# Swapping antibody side chains against a sulfur carrier protein

A phenylalanine sits between a pair of prolines and a glycine-rich tail in our target, the bacterial molybdopterin synthase sulfur carrier subunit. The binder was an antibody Fv modelled against that region. All structures and changes in binding here were computed, not measured.

Target: MVTIHLFGMTKMLAGNQGTLSLSLHDGKRVKDLVSVIDAAYPKIGELLQKKKVLVSVNQEIAHEDLEVKDGDEIALLPPFAGGSEGC

Starting Fv: VH: QVQLQQSGPRLVRPSQTLSLTCAISGDSVSKTLVDWSWIRQSPSRGLEWLGRTYYFDSWRNDYAVSVKSRITVNPDTSRNQFTLQLNSVTPEDTALYYCARLPWGSSYKDGNNKAYWGQGTLVTVSS VL: QSALTQPASVSGSPGQSITISCTGTSSDPDLGILGNWYQQHPDKAPKVLLYEVNKRPSGVSSRFSGSKSGNTASLTISGLQAEDQADYHCSSVTLDGNLVFGGGTKLTVL

Here is the predicted structure of the unmutated complex.
């Protein structure tokens, strides 16, 4: 079971859920996570495959072969979802 | 201490190419989880996002539909800057141009969650 | 023309509350996330005021609040102060990741 954080358009496309909880049965790589997301949320899956939405793992961009572990902080990051003013 | 410093011509003749540079200090243009955008502002059209460059597994670009046939935004990693080229300008391209570092995602990580804007460059397109 | 419609101007007196509306032209799913607001004082770059409808960045007063109903987002400024006199821009992020702005609203504090 992994918890995935959603923001902006990814949150909207998931019915305004701020998090998803998913089970990875057959593999624990980012590409496996994307496949589970694509099955449940096809529009988010499309954006992930087009690299319009990024996967981050522990606050770093995660490539498709990266292994995901229980307890990892995973997020689906759309382009510009907000933020504070810089100094 | 991220700062964006713009440079480029203030007067461009119609049909020429508008070229602007945004130099970055206190950060790297290769920084992930941000985008490097150009935004312009005019009295007739207000704020207009023009396009961006950003790095995932490779450098990628997104451009506004209204300008995508004429625009190029490029990173320059050796000089730590990014540029705007807008081809075939007309007087309707007269505007105040800003470069910006915009966050990708939300306030997820302090260094990535902040927006920074250049000082603005007023570009006049006129004969 | 902008896909996001704002009033050109609004005004209010110190201490009052005002609301600025921002309406998408349709229920177009390509408009994406409506509910971002920028404040811009003269001769300054815009600053993020609200994002994700009602979230305030660090340093933004709780006098600024946001809401959304259907395809209309609203910015409310309570306890209006002289320094609130500025231009206010709404924006959306489209499903293709493009940033779109409304035409802007000039707020005058009388």

H: and L: mark the binder's heavy and light chains, numbered sequentially, and unprefixed residues belong to the target. Each mutant was compared with the parent, the best design up to that point.

## Glycine in place of L:Pro29, serine in place of L:Gly97

Let's talk about two light-chain swaps. L:Pro29 had no lasting target contact, while L:Gly97 grazed Met9 and Pro79. Together they were predicted to help binding, and both were kept.

L:Ser97 rested against Lys52 and hydrogen-bonded to its backbone, and L:Leu31 reached Met9 and Leu13. The new bond may have helped, but neither swap was isolated.

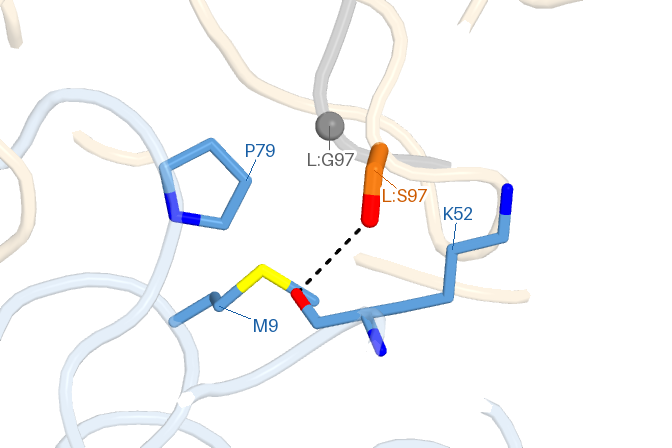
Serine (orange) in place of L:Gly97 (gray), with target residues Met9, Lys52 and Pro79 in blue. Only one of the repeated predictions is pictured each time, with dashes for its possible hydrogen bonds; the description keeps to bonds found in a majority of the models.

## Isoleucine in place of H:Phe56, phenylalanine in place of H:Tyr116, glycine in place of L:Tyr51

H:Phe56 touched Lys51, Leu54 and Ile61. Along the tail, H:Tyr116 met Gly86, and L:Tyr51 covered Gly82 and Gly83. The prediction was that this mutant might well bind less tightly.

The binder shifted, H:Ile56 missed Ile61, and both tail contacts faded. Flat rings probably suited the exposed glycine backbone, though any of the swaps could have been responsible.

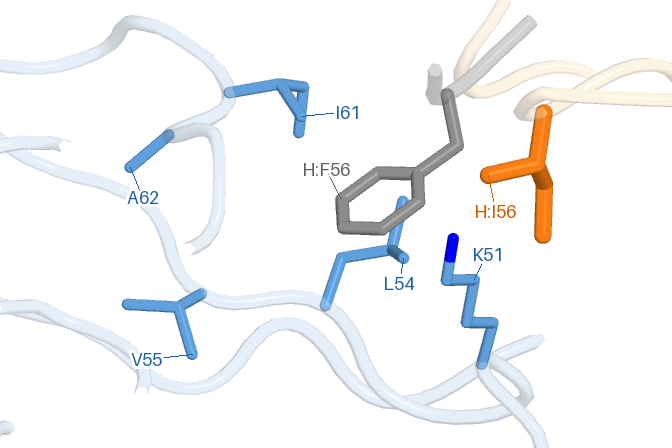
Isoleucine in place of H:Phe56, with Lys51, Leu54 and Ile61.

## Tyrosine in place of L:Leu31

L:Leu31 lay against Met9, Met12 and Leu13, a greasy helical patch. With tyrosine, the modelled complex held about as tightly as the parent, which stayed. The ring kept only Leu13, while a hydrogen bond from H:Tyr108 to Glu73 perhaps compensated.

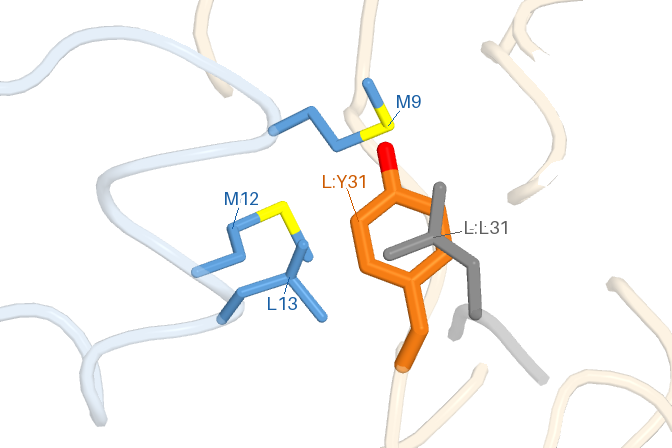
Tyrosine in place of L:Leu31, with Met9, Met12 and Leu13.

## Glutamate in place of H:Ser106

In CDR-H3, H:Ser106 hydrogen-bonded to the Ala81 backbone. Predicted affinity after the swap stood above the parent's, so glutamate was carried forward. It gave up that bond to lean on Phe7, plausibly thanks to its longer reach.

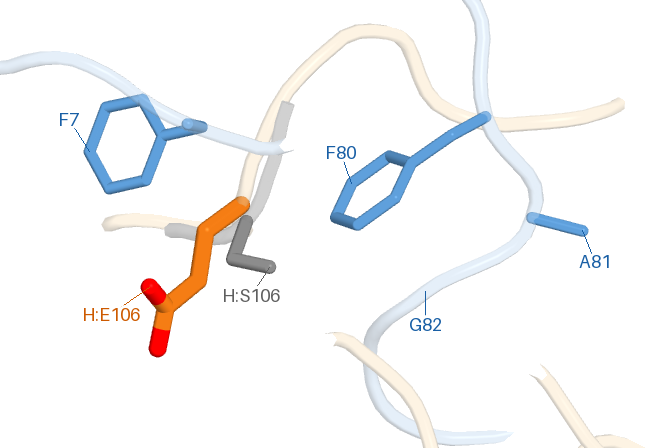
Glutamate in place of H:Ser106, with Phe7 and Ala81.

## Valine in place of L:Gly32

L:Gly32, in CDR-L1, had no regular partner on the target. When valine was introduced, computed binding declined. It reached Met9, Met12 and Leu13, but L:Leu31 and L:Leu34 lost contacts there. In this version of the loop, that was apparently a poor trade.

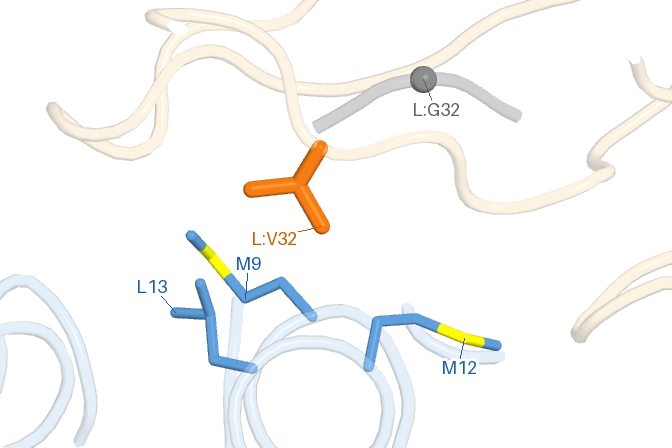
Valine in place of L:Gly32, with Met9, Met12 and Leu13.

## Glycine in place of L:Asp96

Consider L:Asp96 in CDR-L3, which only brushed Lys52. Glycine there was predicted to hurt binding. It made no stable contact, and the binder shifted, pulling H:Thr32 and H:Leu33 off Ile61. Extra loop flexibility is one possible cause.

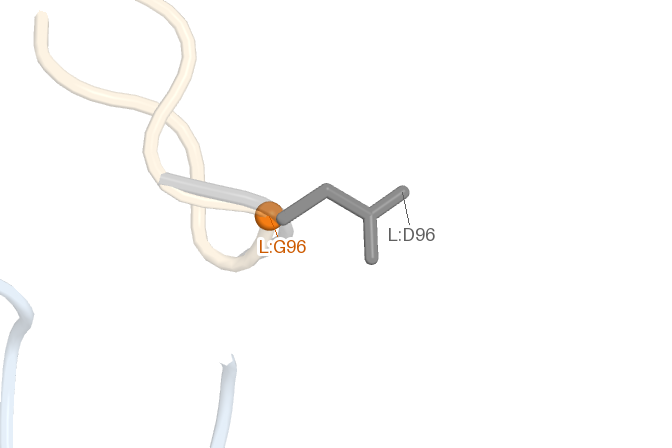
Glycine in place of L:Asp96, with the parent overlaid on the new pose.

## Aspartate in place of H:Trp104, tyrosine in place of H:Lys109

H:Trp104 nestled among Lys52, Leu54, Leu77, Pro78 and Pro79, while H:Lys109 touched Gln59. This mutant was expected to bind far less tightly.

The Fv docked differently, with H:Asp104 salt-bridged to Lys52 and H:Tyr109 against Lys51. Removing a large ring from a mostly nonpolar surface was probably costly, although the second swap clouded the comparison.

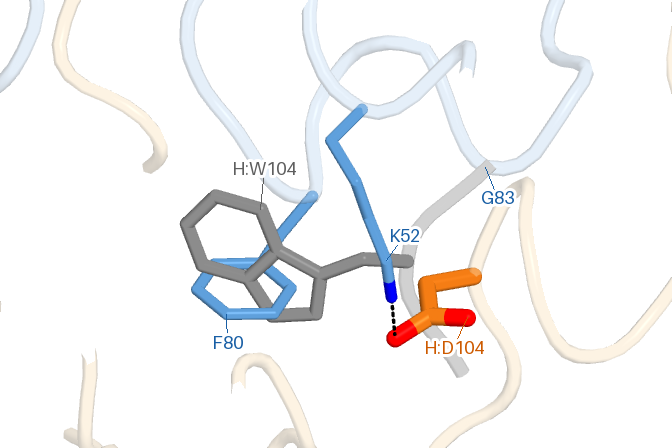
Aspartate in place of H:Trp104, with Lys52, Phe80 and Gly83, parent overlaid on the new pose.

## Glutamate in place of H:Asp57

H:Asp57, in CDR-H2, scarcely reached His63. The modelled glutamate complex bound more tightly and became the parent.

One extra methylene apparently let the acid touch His63 and hydrogen-bond to it. H:Trp49 and H:Arg52 also met Phe80, and H:Lys109 paired with Glu60, although L:Ser97 lost its hydrogen bond.

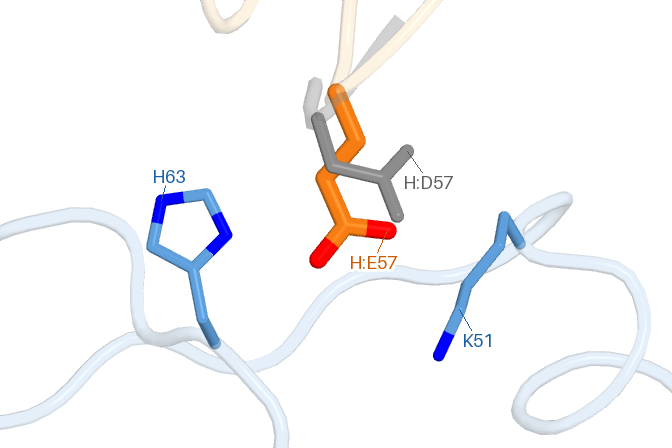
Glutamate in place of H:Asp57, with Lys51 and His63.

## Arginine in place of H:Lys31, valine in place of L:Gly32

H:Lys31 had no persistent contact, and L:Gly32 now skimmed Met12. Computed affinity after these swaps fell below the parent's.

Arginine found no partner, while valine covered the helical patch again. Two Phe80 contacts disappeared and L:Asp96 approached the like-charged Glu46, either of which could have contributed.

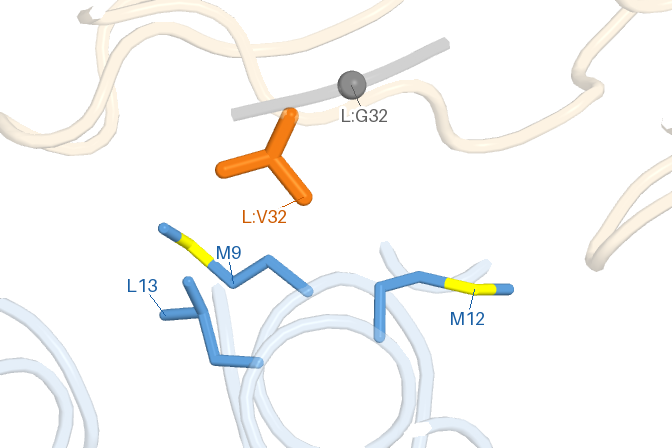
Valine in place of L:Gly32, with Met9, Met12 and Leu13, parent overlaid on the new pose.

## Glutamine in place of H:Gly105

H:Gly105 shared a backbone hydrogen bond with Pro78. With glutamine introduced, predicted binding declined.

The bond survived, and the side chain met Phe7, Leu77 and Pro78. However, H:Glu106 lost Phe7 and H:Lys109 lost Glu60, suggesting that the added bulk disturbed its own loop.

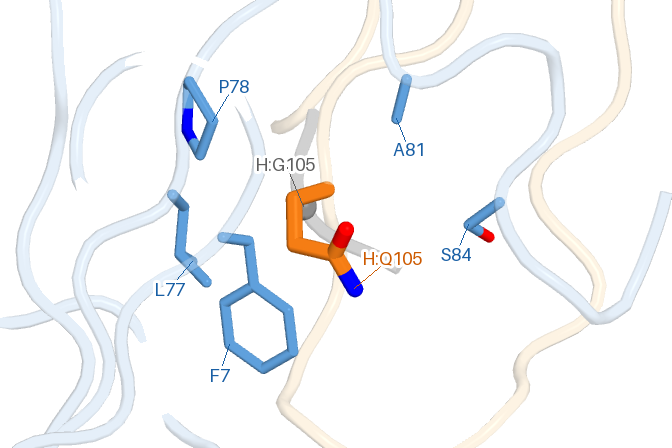
Glutamine in place of H:Gly105, with Phe7, Leu77 and Pro78.

## Tyrosine in place of H:Phe56

Let's return to H:Phe56, which now touched Lys51, Leu54, Ile61 and His63. Adding a hydroxyl hurt modelled binding.

Tyrosine lost His63, and neighbouring H:Glu57 exchanged its His63 hydrogen bond for a Lys51 salt bridge. The spot seemed best fitted to an unsubstituted ring.

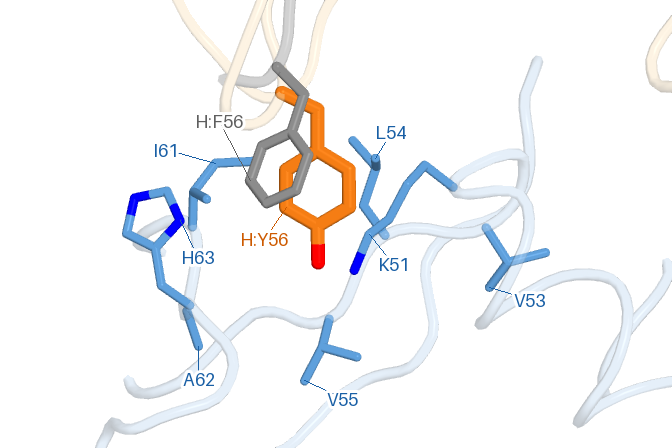
Tyrosine in place of H:Phe56, with Lys51, Leu54, Ile61 and His63.

## Serine in place of H:Glu106, valine in place of L:Gly32

H:Glu106 leaned on Phe7, and L:Gly32 grazed Met12. By prediction, this mutant might well bind far less tightly.

Serine made only glancing contacts, and valine landed on a different surface, at Gln59, Glu60 and Leu77. That move suggests CDR-L1 had lost its seat on the helix.

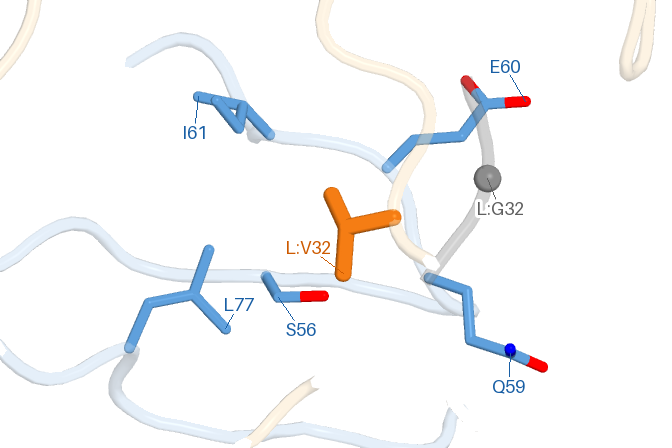
Valine in place of L:Gly32, with Gln59, Glu60 and Leu77, parent overlaid on the new pose.

## Valine in place of H:Arg52

H:Arg52 lay along Pro79 and Phe80. The valine complex was computed to hold far less tightly. The short side chain reached neither, the binder shifted, and hydrogen bonds to Lys51 and His63 vanished. Arginine's length and flat tip probably braced this region.

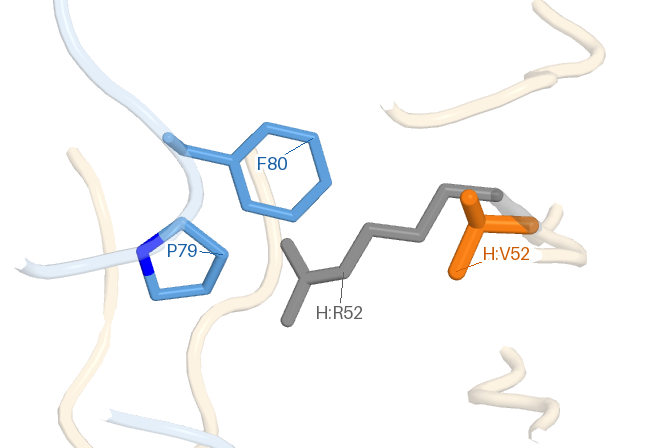
Valine in place of H:Arg52, with Pro79 and Phe80.

## Phenylalanine in place of H:Tyr54, tyrosine in place of L:Leu95

H:Tyr54 hydrogen-bonded to the Lys51 backbone, and L:Leu95 touched Lys43. Predicted affinity afterwards stood far below the parent's.

Lacking the hydroxyl, H:Phe54 lost that bond. L:Tyr95 spread onto Leu13 and Leu47 and hydrogen-bonded to Glu46 and the Lys43 backbone. Either the missing bond or the added bulk may have outweighed those gains.

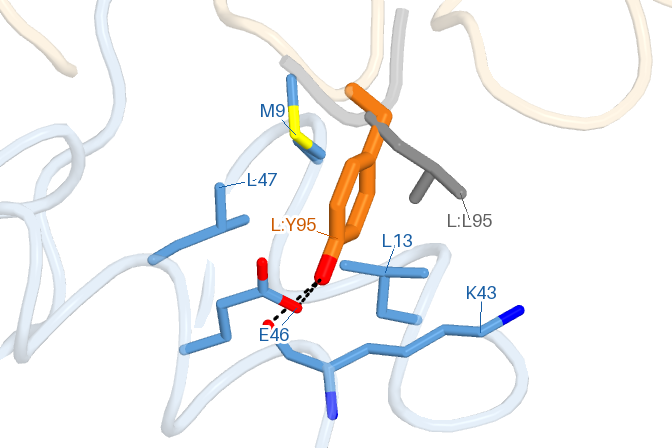
Tyrosine in place of L:Leu95, with Leu13, Lys43, Glu46 and Leu47.

## Glutamate in place of H:Trp104

H:Trp104 contacted Lys52, Leu54, Pro78 and Pro79. When glutamate alone was introduced, modelled binding dropped sharply. The binder shifted, and the acid held only a salt bridge to Lys52. As with aspartate, a charge pair seemed a poor substitute for broad nonpolar contact.

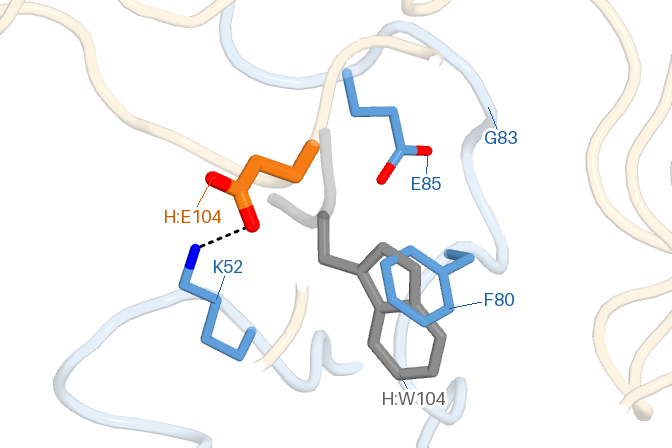
Glutamate in place of H:Trp104, with Lys52 and Phe80, parent overlaid on the new pose.

## Serine in place of H:Arg60

Now take H:Arg60, which rested against Lys51. Serine was predicted to hurt binding badly. It fell short of the target, and contacts with Phe80 and Glu60 disappeared elsewhere. Despite sharing lysine's charge, arginine may have helped position CDR-H2.

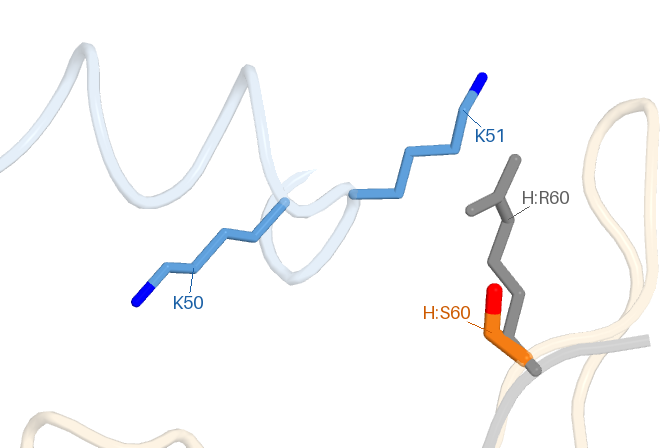
Serine in place of H:Arg60, with Lys50 and Lys51.

## Serine in place of H:Glu106, proline in place of L:Gly29, valine in place of L:Gly32

H:Glu106 touched Phe7, L:Gly29 had no settled contact, and L:Gly32 brushed Met12. Taken together, these swaps were expected to tighten binding, and all were kept.

L:Val32 covered Met9, Met12 and Leu13, while H:Ser106 and L:Pro29 only grazed the target. The same mutant without proline had fared far worse, so proline made the difference in this setting, perhaps by stiffening CDR-L1 and aiming valine at the helix.

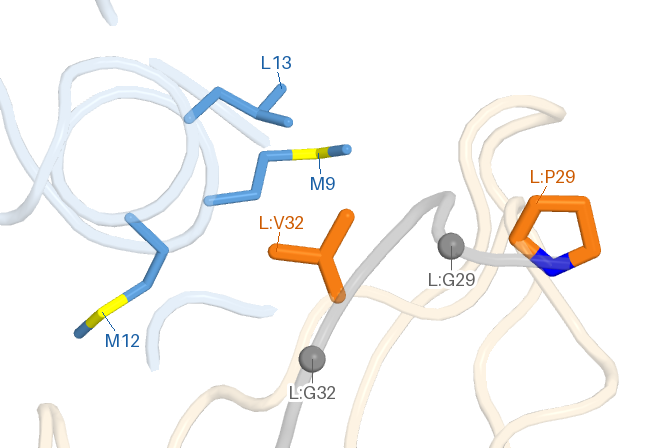
Valine in place of L:Gly32 and proline in place of L:Gly29, with Met9, Met12 and Leu13, parent overlaid on the new pose.

## What this target wants

That last mutant was the best overall, with predicted binding far above the start's. Its net changes were H:Glu57, L:Val32 and L:Ser97.

Final Fv: VH: QVQLQQSGPRLVRPSQTLSLTCAISGDSVSKTLVDWSWIRQSPSRGLEWLGRTYYFESWRNDYAVSVKSRITVNPDTSRNQFTLQLNSVTPEDTALYYCARLPWGSSYKDGNNKAYWGQGTLVTVSS VL: QSALTQPASVSGSPGQSITISCTGTSSDPDLVILGNWYQQHPDKAPKVLLYEVNKRPSGVSSRFSGSKSGNTASLTISGLQAEDQADYHCSSVTLDSNLVFGGGTKLTVL

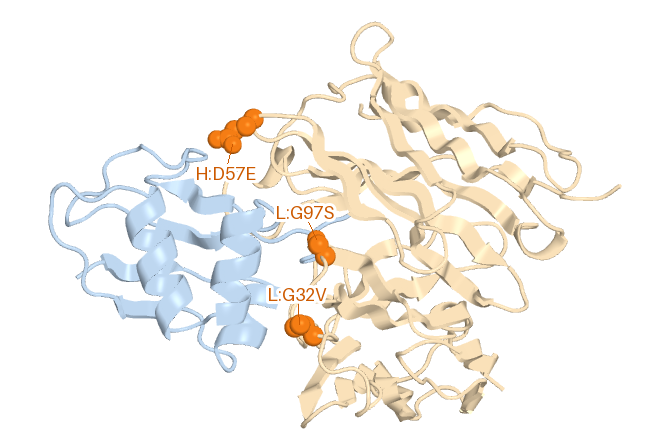
The final complex, with the target pale blue, the binder pale orange and side chains differing from the start as orange spheres.

The predictions favored a large aromatic at H:104, against Leu54 and Leu77 through Pro79, with glycine beside it at H:105. In CDR-H2, they preferred long arginines at H:52 and H:60, phenylalanine at H:56, and glutamate reaching His63 from H:57. Tyrosines at H:54, H:116 and L:51 also looked worth keeping, though they were changed only in combination. On the Met9 helix, valine at L:32 was favored only in the mutant that also carried L:Pro29.

The models argued against acids at H:104, bulk at H:105, shortening either arginine, and glycine at L:96. Extra contacts at one residue often accompanied weaker predicted binding, so each swap is best judged alongside what its neighbours gave up.